Designing a minibinder against a Frankiaceae cyclic nucleotide-binding domain-containing protein

Target sequence: MTLVEAPLGEVGVFAGMHPDHLALLAGCARHAIFHPGDVLLREGDPADTLYVIRHGTVAIETFVQTRGLVPIETVGAGNVVGWSWLFPPYRLHFDARALSLVRATAIDGACLREKFSQDPALGYDVLSHLAQVLIERLQATRLRLLDVYANPGQG

Starting binder sequence: DDDDDDKEIFFAIIFLNLEALAAVFFQFLNLARKSSGFSSEDVDKDLKRFEKIAKSFLKEIAKDVGLSSDEISKFESQFDKIYKQMYKSLRKSQ

The predicted pose of the binder on its target:
Amino acid sequence: MTLVEAPLGEVGVFAGMHPDHLALLAGCARHAIFHPGDVLLREGDPADTLYVIRHGTVAIETFVQTRGLVPIETVGAGNVVGWSWLFPPYRLHFDARALSLVRATAIDGACLREKFSQDPALGYDVLSHLAQVLIERLQATRLRLLDVYANPGQG
Amino acid sequence: DDDDDDKEIFFAIIFLNLEALAAVFFQFLNLARKSSGFSSEDVDKDLKRFEKIAKSFLKEIAKDVGLSSDEISKFESQFDKIYKQMYKSLRKSQ
């Protein structure tokens, strides 16, 4: 059976991105598959990979003093995990674990940073799309927080 | 106790996403610095504006959920560490 994966430009995070920039991005990319329970990203490890989720569900897990390691967020197809490769010292501050079969595009962070250095227009295009995903995610989290605390008896 | 734990979890979520946004903003400033038309004064100004906006956002969340002044101080201190590291990293790249 031939599995056809959509081009990066059809994945929500990069929808509308210039085709030349998508081709350069793909030059830093490889396919990755994770089975339920597999760890995509581990806290404390060097942050060298950005994962674009194509299929499946990933849990973001972090240490909370009162409870230990807890799942705090889930992300699905069209979303991205692994942002710490953008910021020195490039260390992960969370775990990412597959909750299902996960197909992802793994993008090498050092490769991207080098390409951004050589081509700022590519950098602005990629970073703008990533920023939009982060802004939408942050807004959604704030709304969920307000919903929980504004209506404590509703759960 | 459970109510306090849930607040901690939700603020951990907010803080992780804000940290990621700071990382993206760092790269925007780094790219802008390499482009003509941006001065080191422009970079410092934009970094300070980011700090102000991020702290204002944290204060809005604190107001929405009724955090104590101690809880607010802890999160602001954690953000100040991120801001300091961002500033040092941009300065070293100059």

Every structure and binding effect described here is a computed prediction, and none has been measured.

Trial 1. The starting design is the template, the best design so far, and two edits go into its first helix: asparagine 17 to arginine and phenylalanine 28 to tyrosine. Asn17 rests on the target's Leu138, while Phe28 lies against the target's Tyr124, Leu127 and Ser128. The variant ranks lower, and the template stays. No reliable bound arrangement emerges, so there are no new contacts to read. Arginine might be unwelcome near the target's Arg137, or the tyrosine hydroxyl might fit poorly, but the paired edits cannot be judged separately.

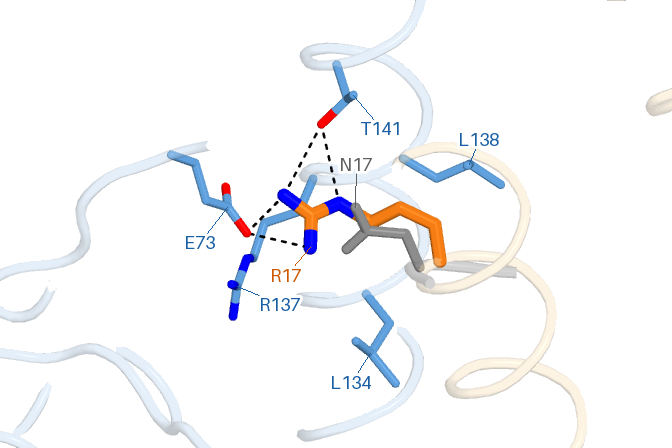
Asparagine 17 to arginine, with the old side chain in gray, the new one in orange, and target residues including Glu73, Arg137 and Leu138 in blue. In every panel, a dashed line is a polar contact in that particular model; the discussion ignores those that don't recur across predictions.

Trial 2. The edit is phenylalanine 10 to tyrosine, in the first helix, where the ring touches the target's Leu145, Val148 and Tyr149. The ranking is about level, and Phe10 stays. Tyr10 keeps Leu145 and Val148 but loses Tyr149, while hydrogen bonds to the target appear farther along the helix. The site seems to accept either aromatic ring, with no net benefit from the hydroxyl.

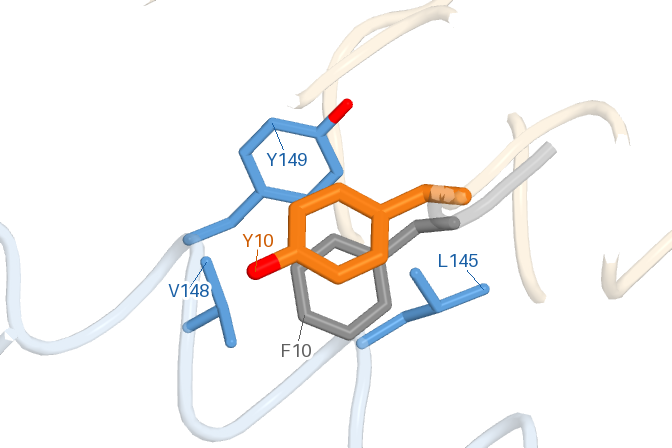
Phenylalanine 10 to tyrosine, beside the target's Leu145, Val148 and Tyr149.

Trial 3. Neighbors in the first helix change together: leucine 16 to aspartate and asparagine 17 to glutamine. Leu16 only grazes the target's Ile72 and His93, and Asn17 sits on its Leu138. This design ranks higher and becomes the template. Gln17 hydrogen bonds to the target's Glu73, Thr141 and Leu138 backbone, and lies against Arg137 and Leu138. Asp16 puts a negative charge near the negative Glu73, which is normally unfavorable. The longer amide at 17 is a plausible source of the gain, though this trial cannot divide the credit.

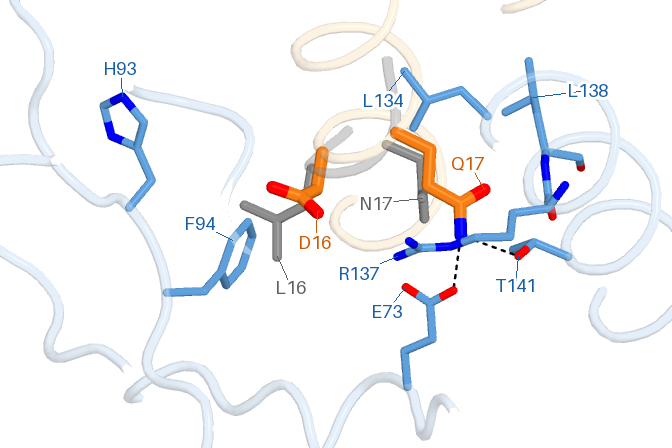
Leucine 16 to aspartate and asparagine 17 to glutamine, near the target's Glu73, His93, Arg137, Leu138 and Thr141.

Trial 4. Near the binder's N-terminus, the edit is aspartate 3 to glutamine. Asp3 has no consistent contact with the target in this template. The design ranks about the same, and the edit is set aside. Gln3 finds no regular partner either, which probably explains why removing the charge matters so little.

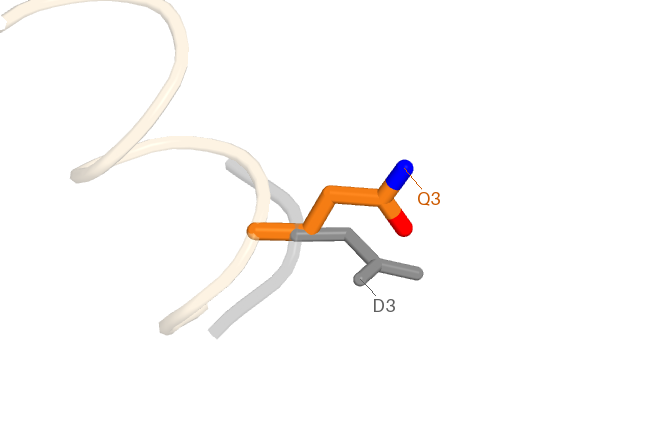
Aspartate 3 to glutamine, with no target residue close enough to be drawn.

Trial 5. Alanine 23 to glycine removes a methyl group from the first helix, where it meets the target's Leu86 and Phe87. The result ranks higher, and Gly23 joins the template. Glycine hardly touches those residues, but the binder's Glu19 now reaches Phe87, Gln27 reaches Arg113 and Val65 reaches Leu146. Some contacts with the target's Tyr149 drop away. Glycine usually destabilizes a helix, so the gain may come from letting the helix settle differently against the target.

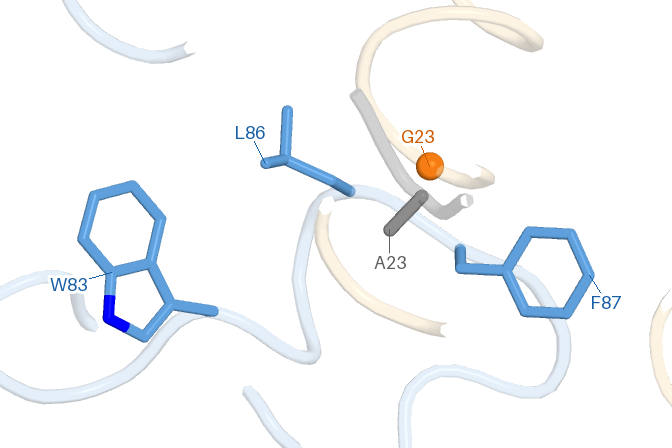
Alanine 23 to glycine, next to the target's Trp83, Leu86 and Phe87.

Trial 6. In the second helix, the edit is valine 65 to asparagine. Val65 nestles among the target's Leu145, Leu146 and Tyr149. The design ranks lower, so valine stays. Asn65 keeps only Tyr149, and the binder's Phe10 and Ile14 also lose contacts along the same target helix. A polar amide is probably a poor partner for leucines, since covering it displaces water without supplying replacement hydrogen bonds.

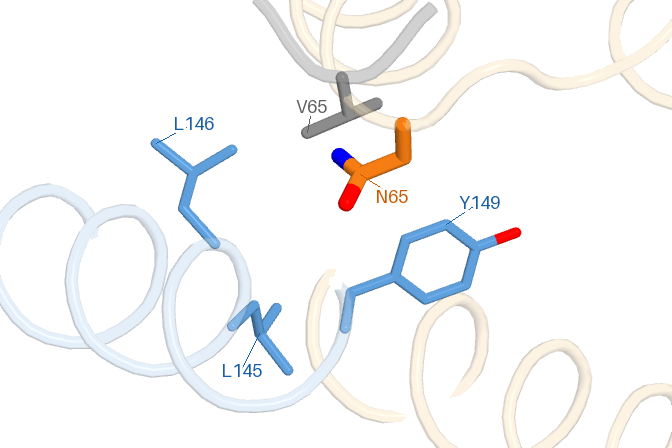
Valine 65 to asparagine, among the target's Leu145, Leu146 and Tyr149.

Trial 7. Aspartate 5 to alanine trims a side chain early in the first helix that touches the target's Val64 and hydrogen bonds to its Thr66. The ranking hardly moves, and the template is unchanged. Ala5 gives up both interactions and merely brushes the target's Arg67. The hydrogen bond seems to be worth little, perhaps because water competes for it near the binder's end.

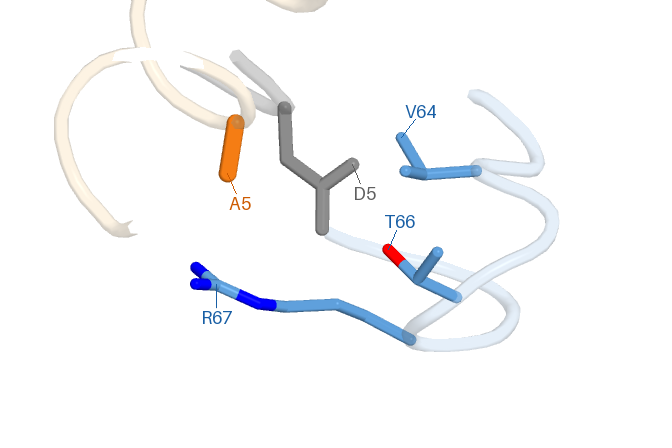
Aspartate 5 to alanine, near the target's Val64, Thr66 and Arg67.

Trial 8. Aspartate 3 to glutamate lengthens the side chain and keeps its charge. In the current template, Asp3 makes glancing contact with the target's Gly153. The two designs rank about equally, and Asp3 remains. Glu3 reaches the target's Pro152, but touching this probably mobile chain end appears to add little. As in trial 4, the position is tolerant.

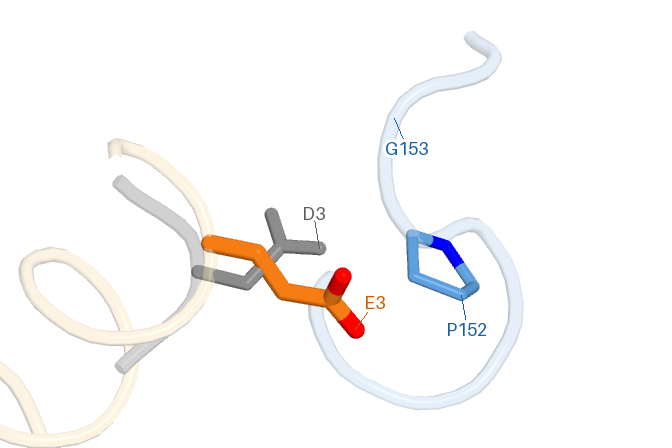
Aspartate 3 to glutamate, beside the target's Pro152 and Gly153.

Trial 9. The edits are phenylalanine 26 to proline in the first helix and glutamine 85 to methionine in the third. Both old residues face one target loop, Phe26 touching Pro88 and Gln85 touching Phe87 and Pro88. The variant ranks far lower and is discarded. The prediction gives no trustworthy placement of the binder. Proline is a natural suspect, because it lacks the backbone NH that a helix needs for hydrogen bonding, but the methionine may also contribute.

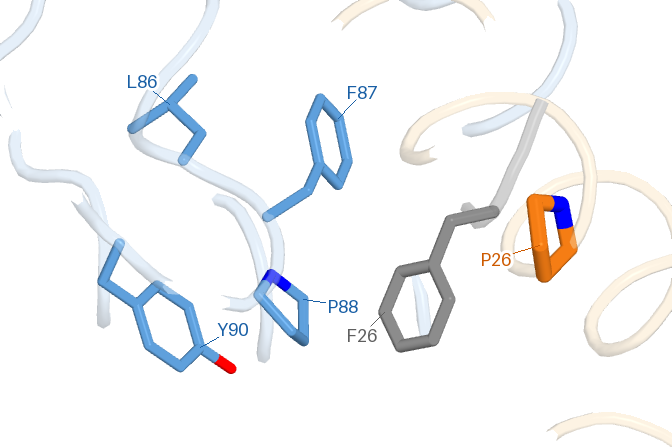
Phenylalanine 26 to proline, by the target's Leu86, Phe87, Pro88 and Tyr90.

Trial 10. Phenylalanine 26 to glycine, made alone, removes the ring that rests on the target's Pro88. This design ranks lower, and Phe26 is retained. Gly26 has no lasting contact with the target, and nearby the binder's Glu19 loses Phe87 and Gln27 loses Arg113. Aromatic rings stack well on proline, so the lost packing probably matters, as may the extra flexibility. The benefit of glycine at 23 does not extend to this position one turn away.

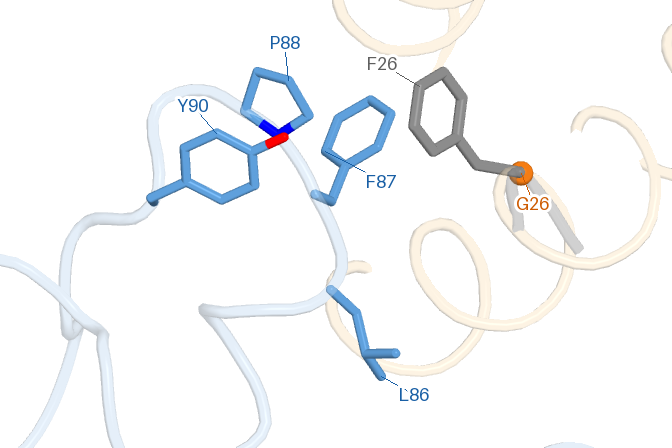
Phenylalanine 26 to glycine, facing the target's Phe87, Pro88 and Tyr90.

Trial 11. Aspartate 5 to glutamine replaces the side chain that meets the target's Val64 and Thr66 with a longer, neutral one. There is no clear change in rank, and Asp5 stays. Gln5 instead lies against the target's Arg67 and hydrogen bonds to it. With aspartate, alanine and glutamine all faring alike, no particular contact from this position seems essential.

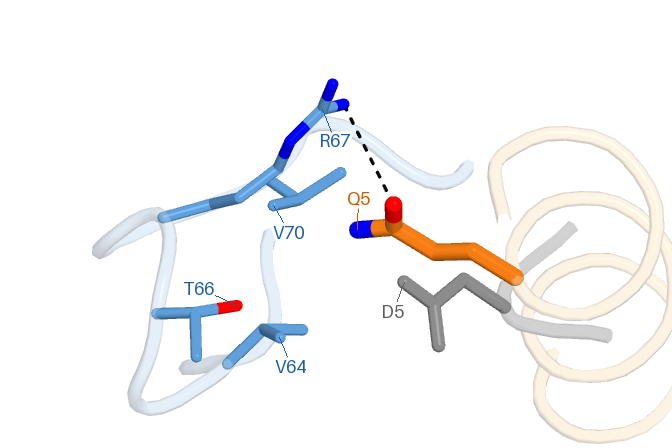
Aspartate 5 to glutamine, near the target's Val64, Thr66, Arg67 and Val70.

Trial 12. The edit is glutamine 85 to arginine, in the third helix, where Gln85 lies on the target's Phe87 and Pro88. The design ranks higher and takes over as the template. Arg85 keeps Phe87 and forms a hydrogen bond to the backbone of Pro88, while several contacts come and go elsewhere. Arginine may suit this loop because its long chain can lie along an aromatic ring while its tip donates to a carbonyl oxygen. Glutamine makes a bond to the same backbone in the starting design, however, so that bond may not be the whole explanation.

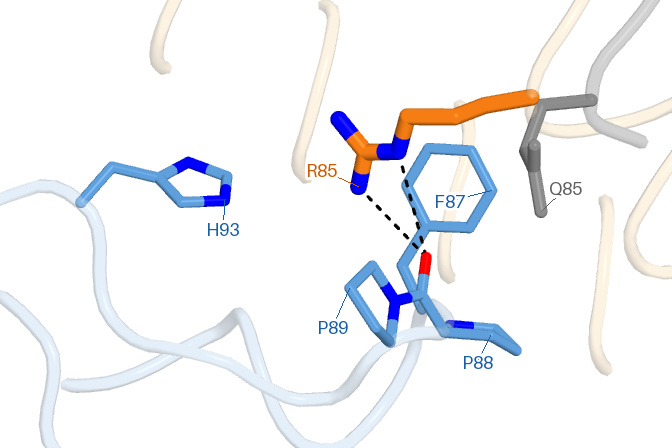
Glutamine 85 to arginine, against the target's Phe87, Pro88 and Pro89.

Trial 13. Lysine 7 to leucine alters a first-helix residue that touches the target's Tyr149 and hydrogen bonds to it through the binder's backbone. Leucine ranks higher and is carried into the template. Leu7 makes the same contacts, so they do not explain the gain. A nonpolar side chain may simply sit better against the tyrosine ring than a flexible, charged one.

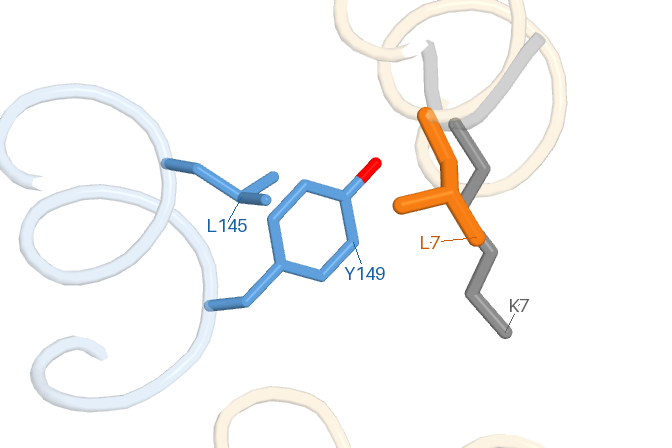
Lysine 7 to leucine, beside the target's Leu145 and Tyr149.

Trial 14. Phenylalanine 28 to methionine exchanges a rigid ring for a flexible chain in the first helix, where Phe28 covers the target's Tyr124, Leu127 and Ser128. The variant ranks lower, leaving the template as it is. Met28 holds on to Tyr124 and Leu127 but loses Ser128, and the binder's Ser35 loses the target's Pro120. Both side chains are hydrophobic, so the broad, flat shape of phenylalanine probably matters here.

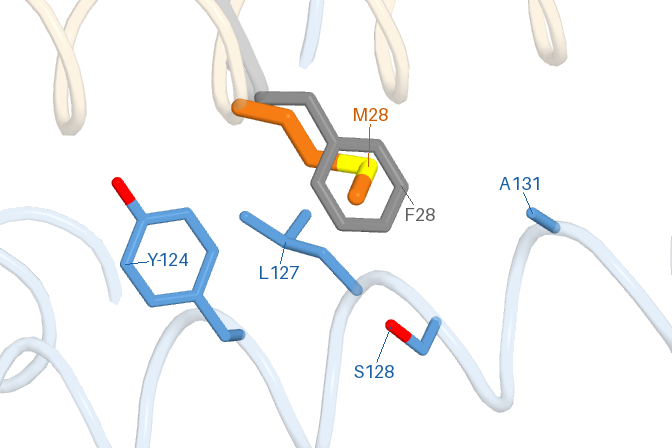
Phenylalanine 28 to methionine, against the target's Tyr124, Leu127, Ser128 and Ala131.

Trial 15. Glutamine 17 to asparagine restores the original first-helix residue while Asp16 stays in place. Gln17 hydrogen bonds to the target's Glu73 and Thr141 and rests on Arg137 and Leu138. The reversal ranks lower, so glutamine is kept. Asn17 preserves the packing and the Glu73 bond but loses the bond to Thr141. Glutamine's extra carbon probably makes it easier to reach both partners at once. This supports a role for Gln17 in trial 3, while the effect of Asp16 alone remains unknown.

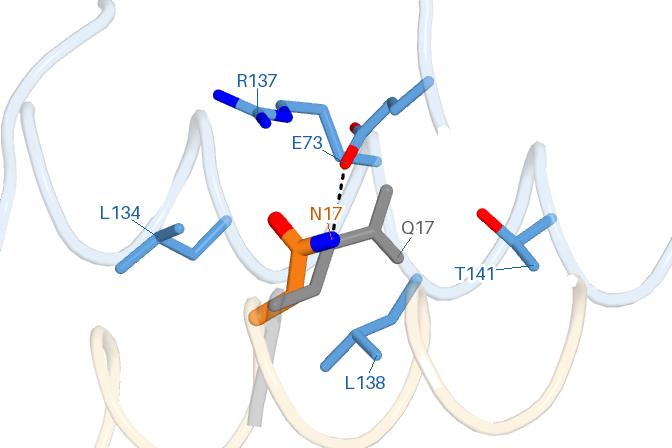
Glutamine 17 to asparagine, near the target's Glu73, Arg137, Leu138 and Thr141.

The best design is the template from trial 13, carrying Leu7, Asp16, Gln17, Gly23 and Arg85. It ranks far higher than the start, and its interface is predicted with confidence.

Final binder sequence: DDDDDDLEIFFAIIFDQLEALAGVFFQFLNLARKSSGFSSEDVDKDLKRFEKIAKSFLKEIAKDVGLSSDEISKFESQFDKIYKRMYKSLRKSQ

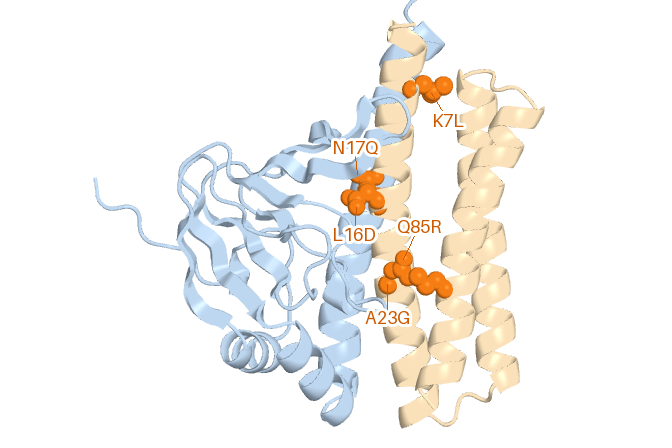
The whole final complex, with the target in pale blue, the binder in pale orange and side chains that differ from the start as orange spheres.

Against this target, the predictions favor a long helix with mostly nonpolar contacts, supported by the other two helices. Around the target's Leu145 and Tyr149, they favor leucine at binder position 7, an aromatic ring at 10 and a nonpolar residue such as valine at 65. Phenylalanine is preferred at 26, on the target's Phe87 and Pro88, and at 28, on its Tyr124, Leu127 and Ser128. Glycine is favored over alanine between them, at 23.

The favored polar contacts come from glutamine at 17, bridging the target's Glu73 and Thr141, and arginine at 85, reaching the backbone of its Pro88. The binder's Glu60 and Asp64 also form modelled salt bridges with the target's Arg142, and its Ile13, Leu21, Val24 and Leu31 add packing, though no trial tests these. Positions 3 and 5 tolerate every substitution tried.

The predictions argue against asparagine at 17 or 65, glycine at 26 and methionine at 28. They also disfavor Arg17 with Tyr28 and, most strongly, Pro26 with Met85, although those edits are tested only as pairs.